The target is the HicB-like antitoxin of toxin-antitoxin system domain-containing protein from Treponema vincentii, and the sequence shown may be one domain of it: MRKMTYLAVFEPVGNGAYSIYFPNVLGCVSYGKNFQEAQAMAQEALELHIYGLEKDGDELPVENFSDIQVEAGDIVCAITIYPDVVKKQMDNRRVRTNCTIPYHLKRKAEAQGINFSQVLETALEELCS

The binder is a nanobody, numbered here sequentially along its chain, and it began as: QVQLQESGGGLVQAGGSLRLSCAASGSLSRVVRYGWYRQAPGKQRELVAAIYRRGTTNYANSVKGRFTISRDNAANTVYLQMNSLKPEDTAVYYCNVLLLAEGEGFPEYWGQGTQVTVSS

Structure prediction before any mutation:
């Protein structure tokens, strides 16, 4: 199972909250109102960021554990993700799709209690196999 | 609120250099990150350089070694030094700032953009 690890810097920002960035993951930022939330948010932010890069065919950041600039009170955490697990989760989520159909078909389908989303999903699974 | 104004774009020959500036004004209470994005015709907007509150910088692989982001906190200004420019660097370049607002997350502000055109 493929895994990736990147360092996150947790910057204290008052009232127990943390602002988070990944020095080697361009543009990946997060926030948590306490340390435990910040860890969860950092995990999710990294997961979604890497998912987006791979979906778009972009190069992935190199794992680098050196040259981290921090100040007193900062916390450095290693955040490990499993991109293939994330990809399966994201590819199976339900998303809104807007479409139109002829009025007479809509009336007939509704009269029969047909679930439009299920019909569409089944048809797409068959067509894309 | 925050206002961002880019300057320094223009036409330059391949191999040349440009320096972009982004002046920020307004309520800049806590900057998390300044970023430079670019968008070429028909492509998605991409982040090419970032500088964080602690001074850490990072770059897209396509510009690493050629572009340098820097800032002047006293002037609330961020810069992008672009060296060894290539035709594929042609794009509208946007300045972006993320702030930290307690209870509101990361408010994000954008400039209007400045055109950079690199001729071969």
């Amino acid at each position: 199972m493929r895994k990736m690890t990147y360092l996150a810097v947790f910057e204290p920002v008052g009232n127990g909250a943390y602002s988070i960035y990944f020095p080697n993951v361009l543009g990946c930022v997060s926030y948590g109102k306490n340390f435990q939330e910040a860890q969860a948010m950092a995990q999710e932010a990294l997961e979604l960021h890497i998912y987006g890069l791979e979906k778009d065919g972009d190069e992935l950041p190199v794992e680098n554990f050196s040259d981290i600039q921090v100040e007193a009170g900062d916390i450095v955490c290693a955040i490990t993700i499993y991109p293939d697990v994330v990809k399966k989760q994201m590819d199976n989520r339900r998303v809104r799709t807007n479409c139109t159909i002829p009025y007479h078909l809509k009336r007939k389908a509704e009269a029969q209690g047909i679930n439009f989303s299920q019909v569409l999903e089944t048809a797409l699974e068959e067509l894309c196999s | 609120q925050v206002q961002l104004q880019e300057s320094g774009g223009g036409l330059v020959q391949a191999g040349g250099s440009l320096r972009l500036s982004c002046a920020a004004s307004g309520s800049l209470s806590r900057v998390v990150r300044y970023g430079w994005y670019r968008q070429a015709p028909g492509k998605q907007r991409e982040l090419v350089a970032a500088i964080y509150r602690r001074g850490t910088t990072n770059y897209a692989n396509s510009v690493k070694g050629r572009f340098t982001i820097s800032r002047d906190n006293a002037a609330n200004t961020v810069y992008l030094q672009m060296n060894s420019l290539k035709p594929e660097d042609t794009a509208v370049y946007y300045c972006n700032v993320l702030l930290l607002a307690e209870g509101e997350g990361f408010p994000e502000y954008w400039g209007q953009g400045t055109q950079v055109t690199v001729s071969s």

Every structure and every outcome below was computed, not measured at the bench, so whether any of these designs really binds is unknown.

The first variant carried two mutations in CDR2, Arg54→Tyr and Asn58→Met. It scored far below the starting design, which stayed the incumbent. In that design, the binder's Arg54 lay against the target's Glu11 and Glu71 and formed salt bridges with both and with Asp74. Asn58 hydrogen-bonded to the backbone of the target's Pro23 and touched Leu26. The model could not place the variant reliably, so its new contacts cannot be read. A likely reason for the drop is that Tyr has no positive charge to offer three acids, and Met cannot replace Asn's hydrogen bond, but the pair was never separated.

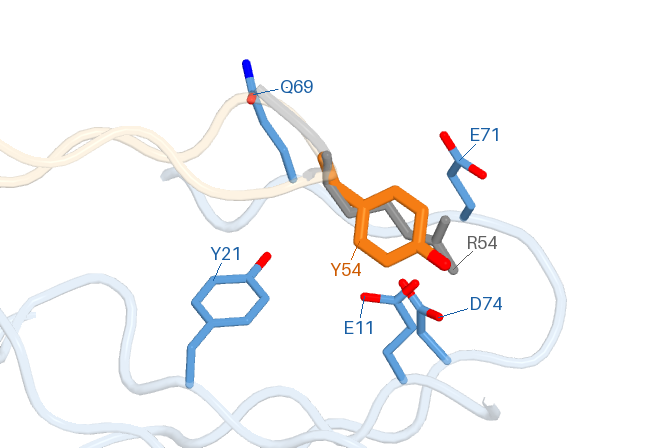
Arg54→Tyr, with the old side chain in gray, the new one in orange and the target's Glu11, Tyr21, Gln69, Glu71 and Asp74 in blue, the variant laid onto the earlier design's pose. Dashes in these pictures mark polar contacts in a single prediction; some don't hold up in repeat predictions, and the text doesn't count them.

Next came Arg30→Phe in CDR1 together with Phe106→Trp in CDR3. This variant was predicted to destabilize the complex, by a plain margin, and the starting design remained the incumbent. The contacts hardly explain it: residue 30 still touched the target's Val13, and residue 106 still lay against Val29, Ser30 and Tyr31, on a neighboring strand. Trp is bulkier than Phe, and Phe lacks Arg's charge, but neither mutation can be blamed alone.

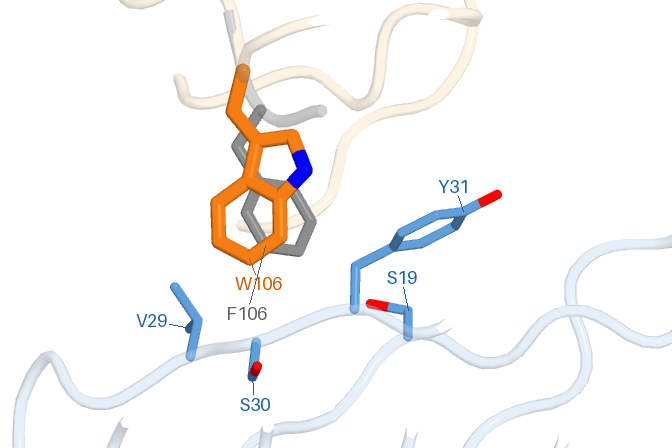
Phe106→Trp beside the target's Ser19, Val29, Ser30 and Tyr31.

Arg54→Asn was then paired with Leu100→Glu in CDR3. The modelled interaction became much weaker, and the incumbent was kept. Arg54 had its three acidic partners, while Leu100 nestled against the target's Val13 and Tyr31. No trustworthy placement emerged for the variant. The chemistry suggests a double mismatch: a neutral side chain facing acids, and a negative charge placed where a greasy one had been.

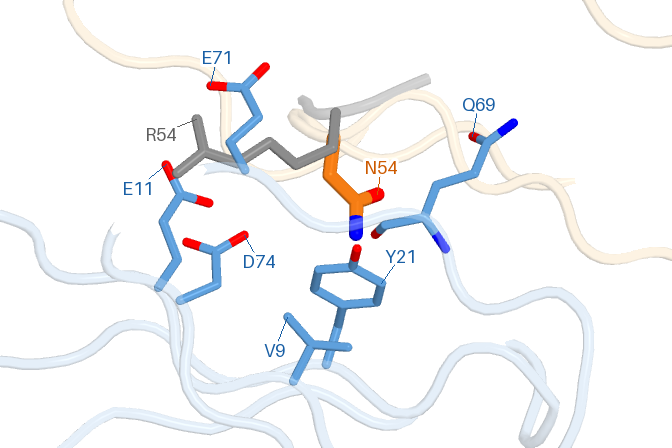
Arg54→Asn, laid onto the earlier design's pose, with the target's Val9, Glu11, Tyr21, Gln69, Glu71 and Asp74.

Phe106→His was tried alone. It scored about level with the incumbent, so the starting design was retained. The smaller, more polar ring still touched the target's Val29 and Ser30 but gave up Tyr31. Because this was a single mutation, the comparison is clean: losing that one contact apparently cost little in the prediction.

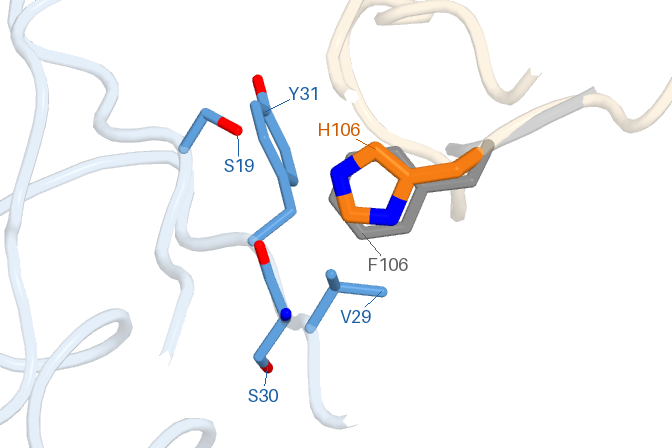
Phe106→His beside the target's Ser19, Val29, Ser30 and Tyr31.

Another pair combined Arg30→Ala with Ala50→Ser, the latter in CDR2. The variant scored far below the incumbent, which was unchanged. Arg30 had rested on the target's Val13, and Ala50 had only grazed Leu26. The variant could not be positioned with confidence. Ala is much shorter than Arg and may have left Val13 uncovered, though the part played by Ser50 is unknown.

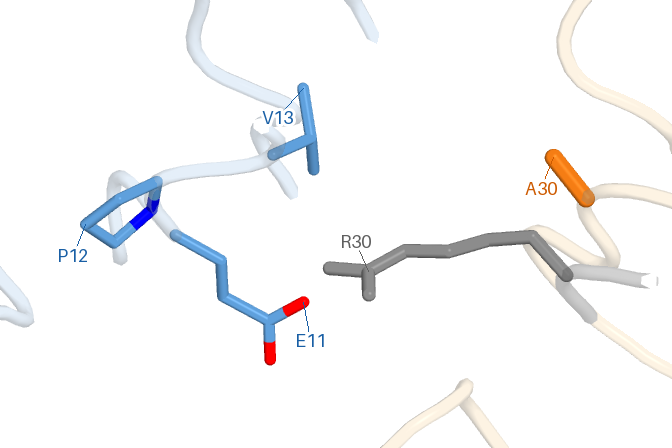
Arg30→Ala near the target's Glu11, Pro12 and Val13.

Arg33→Met in CDR1 was combined with Arg54→His. This variant was predicted to stabilize the complex relative to the starting design, and it became the new incumbent. Arg33 had been only marginally in touch with the target's Gly27; Met33 settled against it. His54 kept contact with Glu11 and Glu71 but lost all three salt bridges. Nearby, the binder's Tyr52 gained the target's Val29, while Thr56 lost Pro23. Met's uncharged, flexible chain may suit the Gly27 loop better than Arg, but the contributions of the two mutations remain entangled.

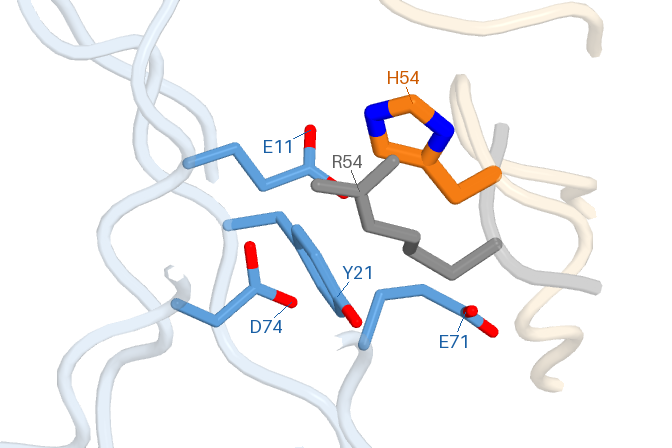
Arg54→His near the target's Glu11, Tyr21, Glu71 and Asp74.

On that background, two CDR3 mutations were made together: Leu100→Ile and Phe106→Ile. The variant scored above the incumbent and replaced it. Leu100 had been touching only the target's Tyr31 in this background; Ile100 reached both Val13 and Tyr31. Ile106 held on to Val29, Ser30 and Tyr31 without an aromatic ring. Elsewhere, Met33 added Val29 and Arg53 added Val13. Compact, greasy side chains seem to suit this strand surface, although the gain belongs to the pair.

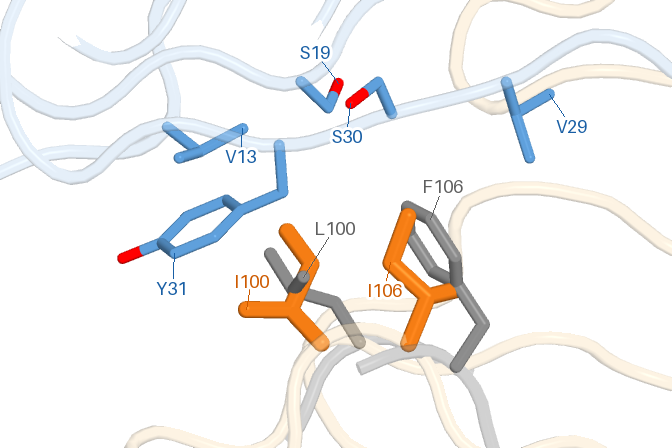
Phe106→Ile and Leu100→Ile with the target's Val13, Ser19, Val29, Ser30 and Tyr31.

Arg53→Ile, in CDR2, was a single mutation. The modelled interaction grew weaker, and the incumbent stood. Arg53 had touched the target's Glu11 and Val13; Ile53 kept only Glu11. Ile has no polar group to offer that acid, which may be part of the cost, along with the lost contact to Val13.

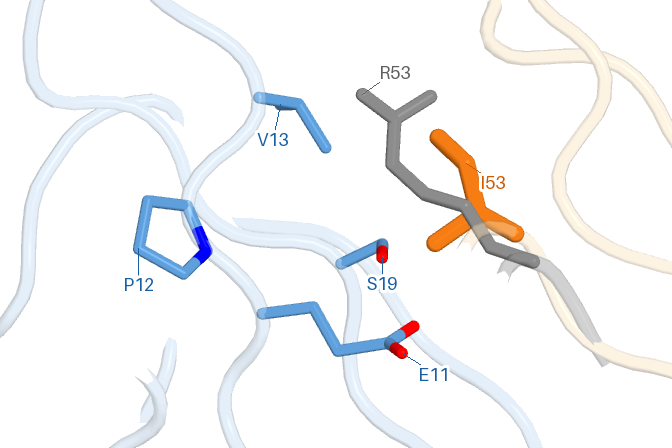
Arg53→Ile near the target's Glu11, Pro12, Val13 and Ser19.

Two Asp residues were introduced together in CDR2, Tyr52→Asp and Asn58→Asp. The variant was predicted to destabilize the complex severely, and the incumbent was kept. Tyr52 had covered the target's Tyr21 and Val29 and hydrogen-bonded to the backbone of Gly27, while Asn58 had bonded to the backbone of Pro23 and touched Leu26. The model gave no dependable arrangement for the replacements. Asp is small and negatively charged, a poor substitute for Tyr's broad aromatic surface; the share due to position 58 is unresolved.

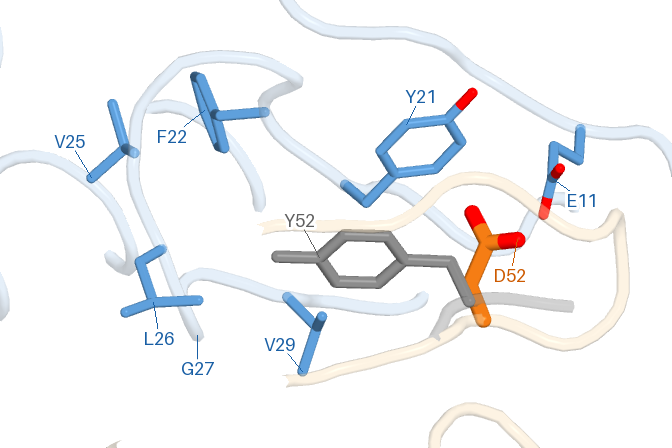
Tyr52→Asp, laid onto the earlier design's pose, with the target's Glu11, Tyr21, Phe22, Val25, Leu26, Gly27 and Val29.

Met33→Ile was tested by itself. It scored far below the incumbent, which therefore stayed in place. Met33 had touched the target's Gly27 and Val29, and the Ile version was not confidently placed. Both residues are hydrophobic, so greasiness alone cannot be what mattered; Met's longer, unbranched chain is a plausible difference.

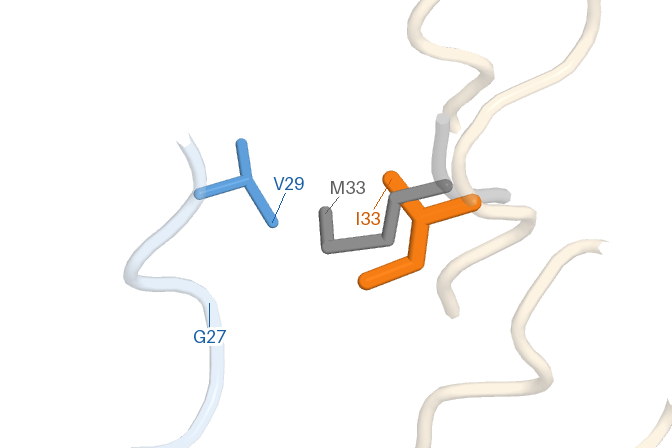
Met33→Ile beside the target's Gly27 and Val29.

Thr56→Ile in CDR2 was joined to Ile106→Tyr in CDR3. The result was a much weaker modelled interaction, and no change of incumbent. Locally, little looked wrong. Ile56 lost Thr's hydrogen bond to the target's Tyr21 but still touched that residue and added Gln69. Tyr106 kept Val29, Ser30 and Tyr31 and gained hydrogen bonds to the backbone of Ser30 and Tyr31. Arg53 even formed a salt bridge with Glu11. Yet Met33 lost both Gly27 and Val29, so the larger side chains may have disturbed the fit at a distance.

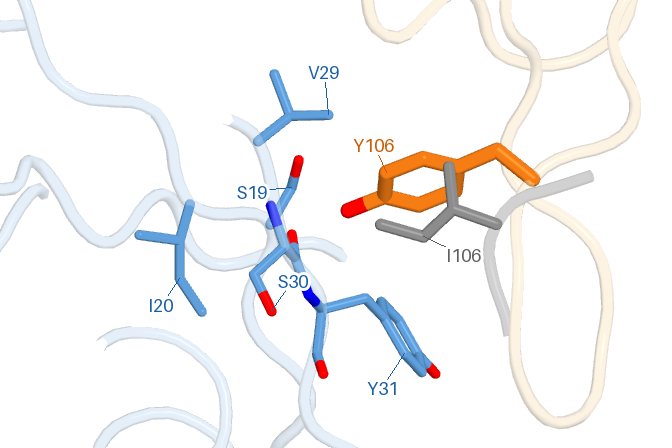
Ile106→Tyr with the target's Ser19, Ile20, Val29, Ser30 and Tyr31.

Ile106→Leu, alone, made essentially no difference to the predicted score, and the incumbent was retained. Leu106 touched the same three target residues, Val29, Ser30 and Tyr31. The two side chains are equal in size and similarly greasy, which fits the tie.

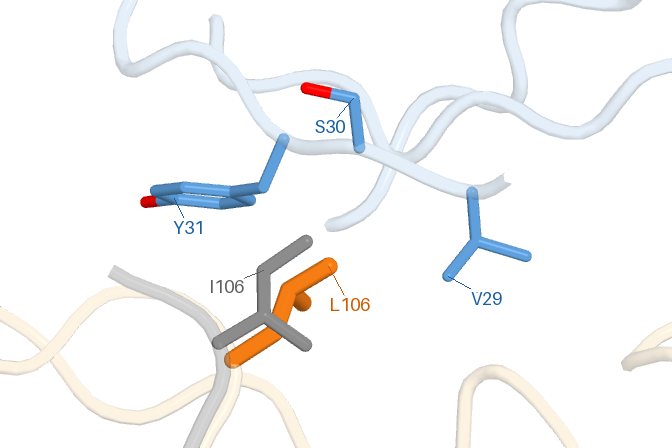
Ile106→Leu beside the target's Val29, Ser30 and Tyr31.

Ile100→Leu was then combined with Ile106→Val. This variant scored far below the incumbent, which held its place. Leu100 still met the target's Val13 and Tyr31, but Val106 kept only Tyr31. Met33 lost Gly27 and Val29, and Arg53 exchanged its Val13 contact for a salt bridge with Glu11. Val is smaller than Ile and may simply have covered too little surface, though the double change leaves that unproven.

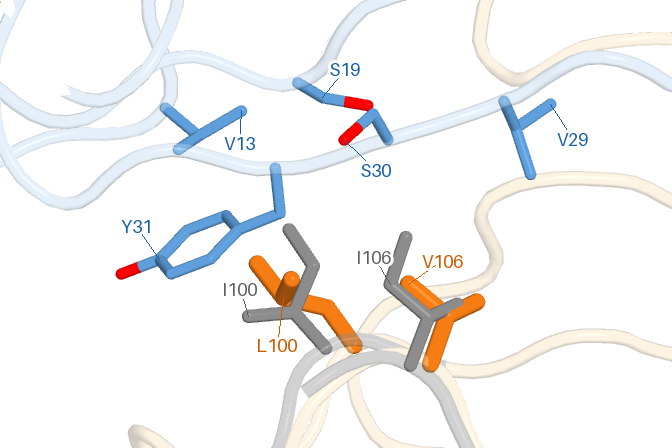
Ile100→Leu and Ile106→Val with the target's Val13, Ser19, Val29, Ser30 and Tyr31.

Ala50→Lys and Tyr59→Asn, both in CDR2, came as a pair. They were predicted to destabilize the complex strongly, and the incumbent was untouched. Both original residues had made only slight contact with the target's Leu26, and neither replacement could be located reliably. Lys brings length and charge, and Asn polarity, to the neighborhood of a greasy Leu, which may be why the pair fared badly.

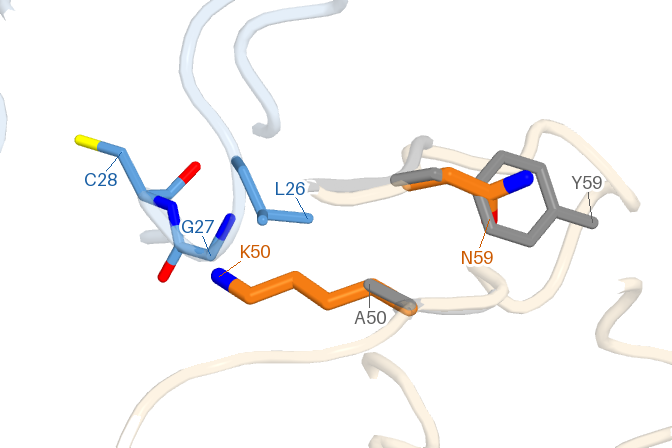
Ala50→Lys and Tyr59→Asn, laid onto the earlier design's pose, with the target's Leu26, Gly27 and Cys28.

His54→Arg returned the original residue to that position, this time alongside Thr56→Val. The variant scored above the incumbent and took over from it. Arg54 kept the target's Glu11 and Glu71 and regained a salt bridge with Asp74. Val56 gave up Thr's hydrogen bond to Tyr21 but stayed against its ring, and Arg53 formed a salt bridge with Glu11. Restored charge pairing probably helped, but Val56 may have contributed too.

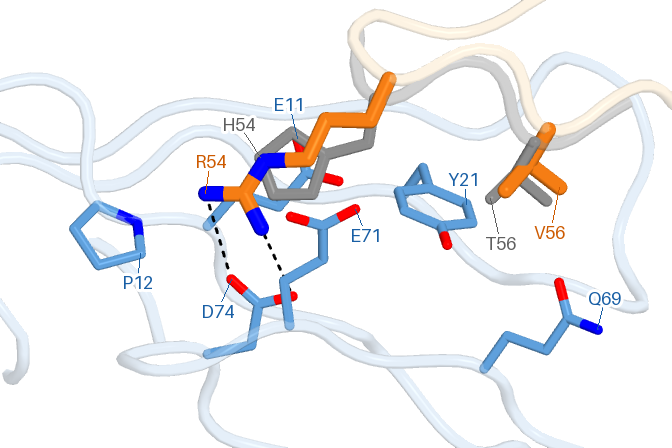
His54→Arg and Thr56→Val with the target's Glu11, Pro12, Tyr21, Gln69, Glu71 and Asp74.

Arg53→His was made alone on this design. It was predicted to stabilize the complex further and became the incumbent. The salt bridge with Glu11 disappeared, but His53 touched the target's Glu11, Val13 and Ser19. Arg54 gained a hydrogen bond from its own backbone to Glu11 and another from its side chain to the backbone of Ala72. Two contacts were lost: Asn61's hydrogen bond to Glu59, and Ile106's touch on Val29. His is smaller than Arg yet still polar, which may suit this mixed patch.

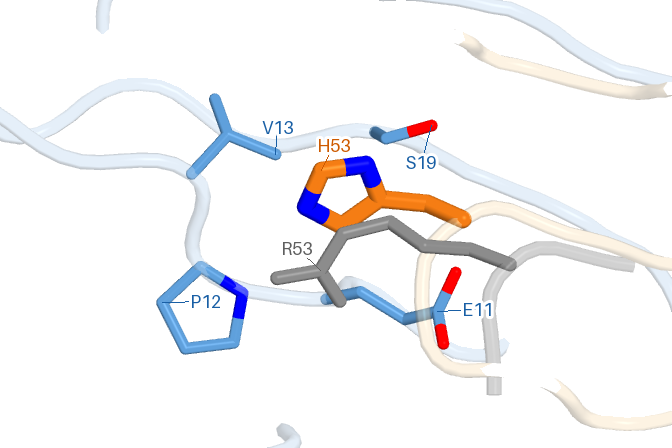
Arg53→His near the target's Glu11, Pro12, Val13 and Ser19.

That variant was the best design overall, predicted to bind far better than the starting one. It differs from the start by Arg33→Met, Arg53→His, Thr56→Val, Leu100→Ile and Phe106→Ile: QVQLQESGGGLVQAGGSLRLSCAASGSLSRVVMYGWYRQAPGKQRELVAAIYHRGVTNYANSVKGRFTISRDNAANTVYLQMNSLKPEDTAVYYCNVLLIAEGEGIPEYWGQGTQVTVSS

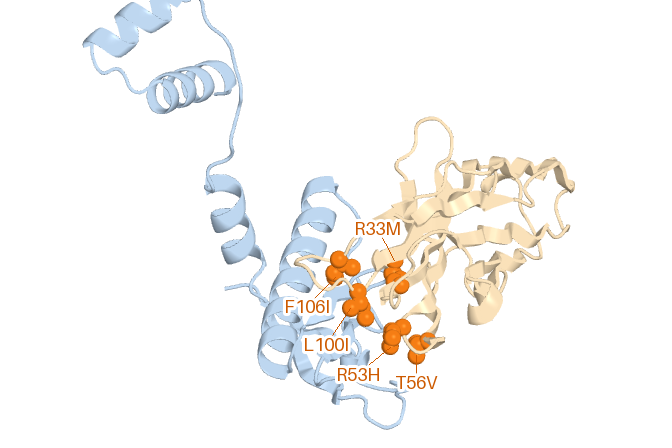
The whole complex, with the target in pale blue, the binder in pale orange and the side chains that differ from the start as orange spheres.

Taken together, the predictions favored a binder that is greasy toward the target's strands and positively charged toward its acids. At position 33, Met against Gly27 and Val29 was preferred to Ile, a clean result. At 53, His was preferred to Arg and Arg to Ile, in successive backgrounds, which points to a polar side chain that can also cover Val13. At 54, Arg facing Glu11, Glu71 and Asp74 is the sensible choice; His also appeared in an improved design, whereas Tyr and Asn appeared only in poor ones, always with a partner mutation.

In CDR3, Ile at 100 served Val13 and Tyr31, and Glu there is best avoided. Position 106 accepted Ile or Leu equally, and Phe or His equally in the starting design; Trp, Tyr and Val fared badly, but only in pairs. Tyr52, Asn58 and Arg30 are best kept, as is the small Ala50 beside Tyr59, though every test of them was also a double change. Val56 against Tyr21 was part of a gain, while Ile56 was part of a loss. Above all, a new contact did not guarantee a better prediction: twice, a salt bridge to Glu11 appeared while Met33 lost its place, and the modelled interaction weakened badly.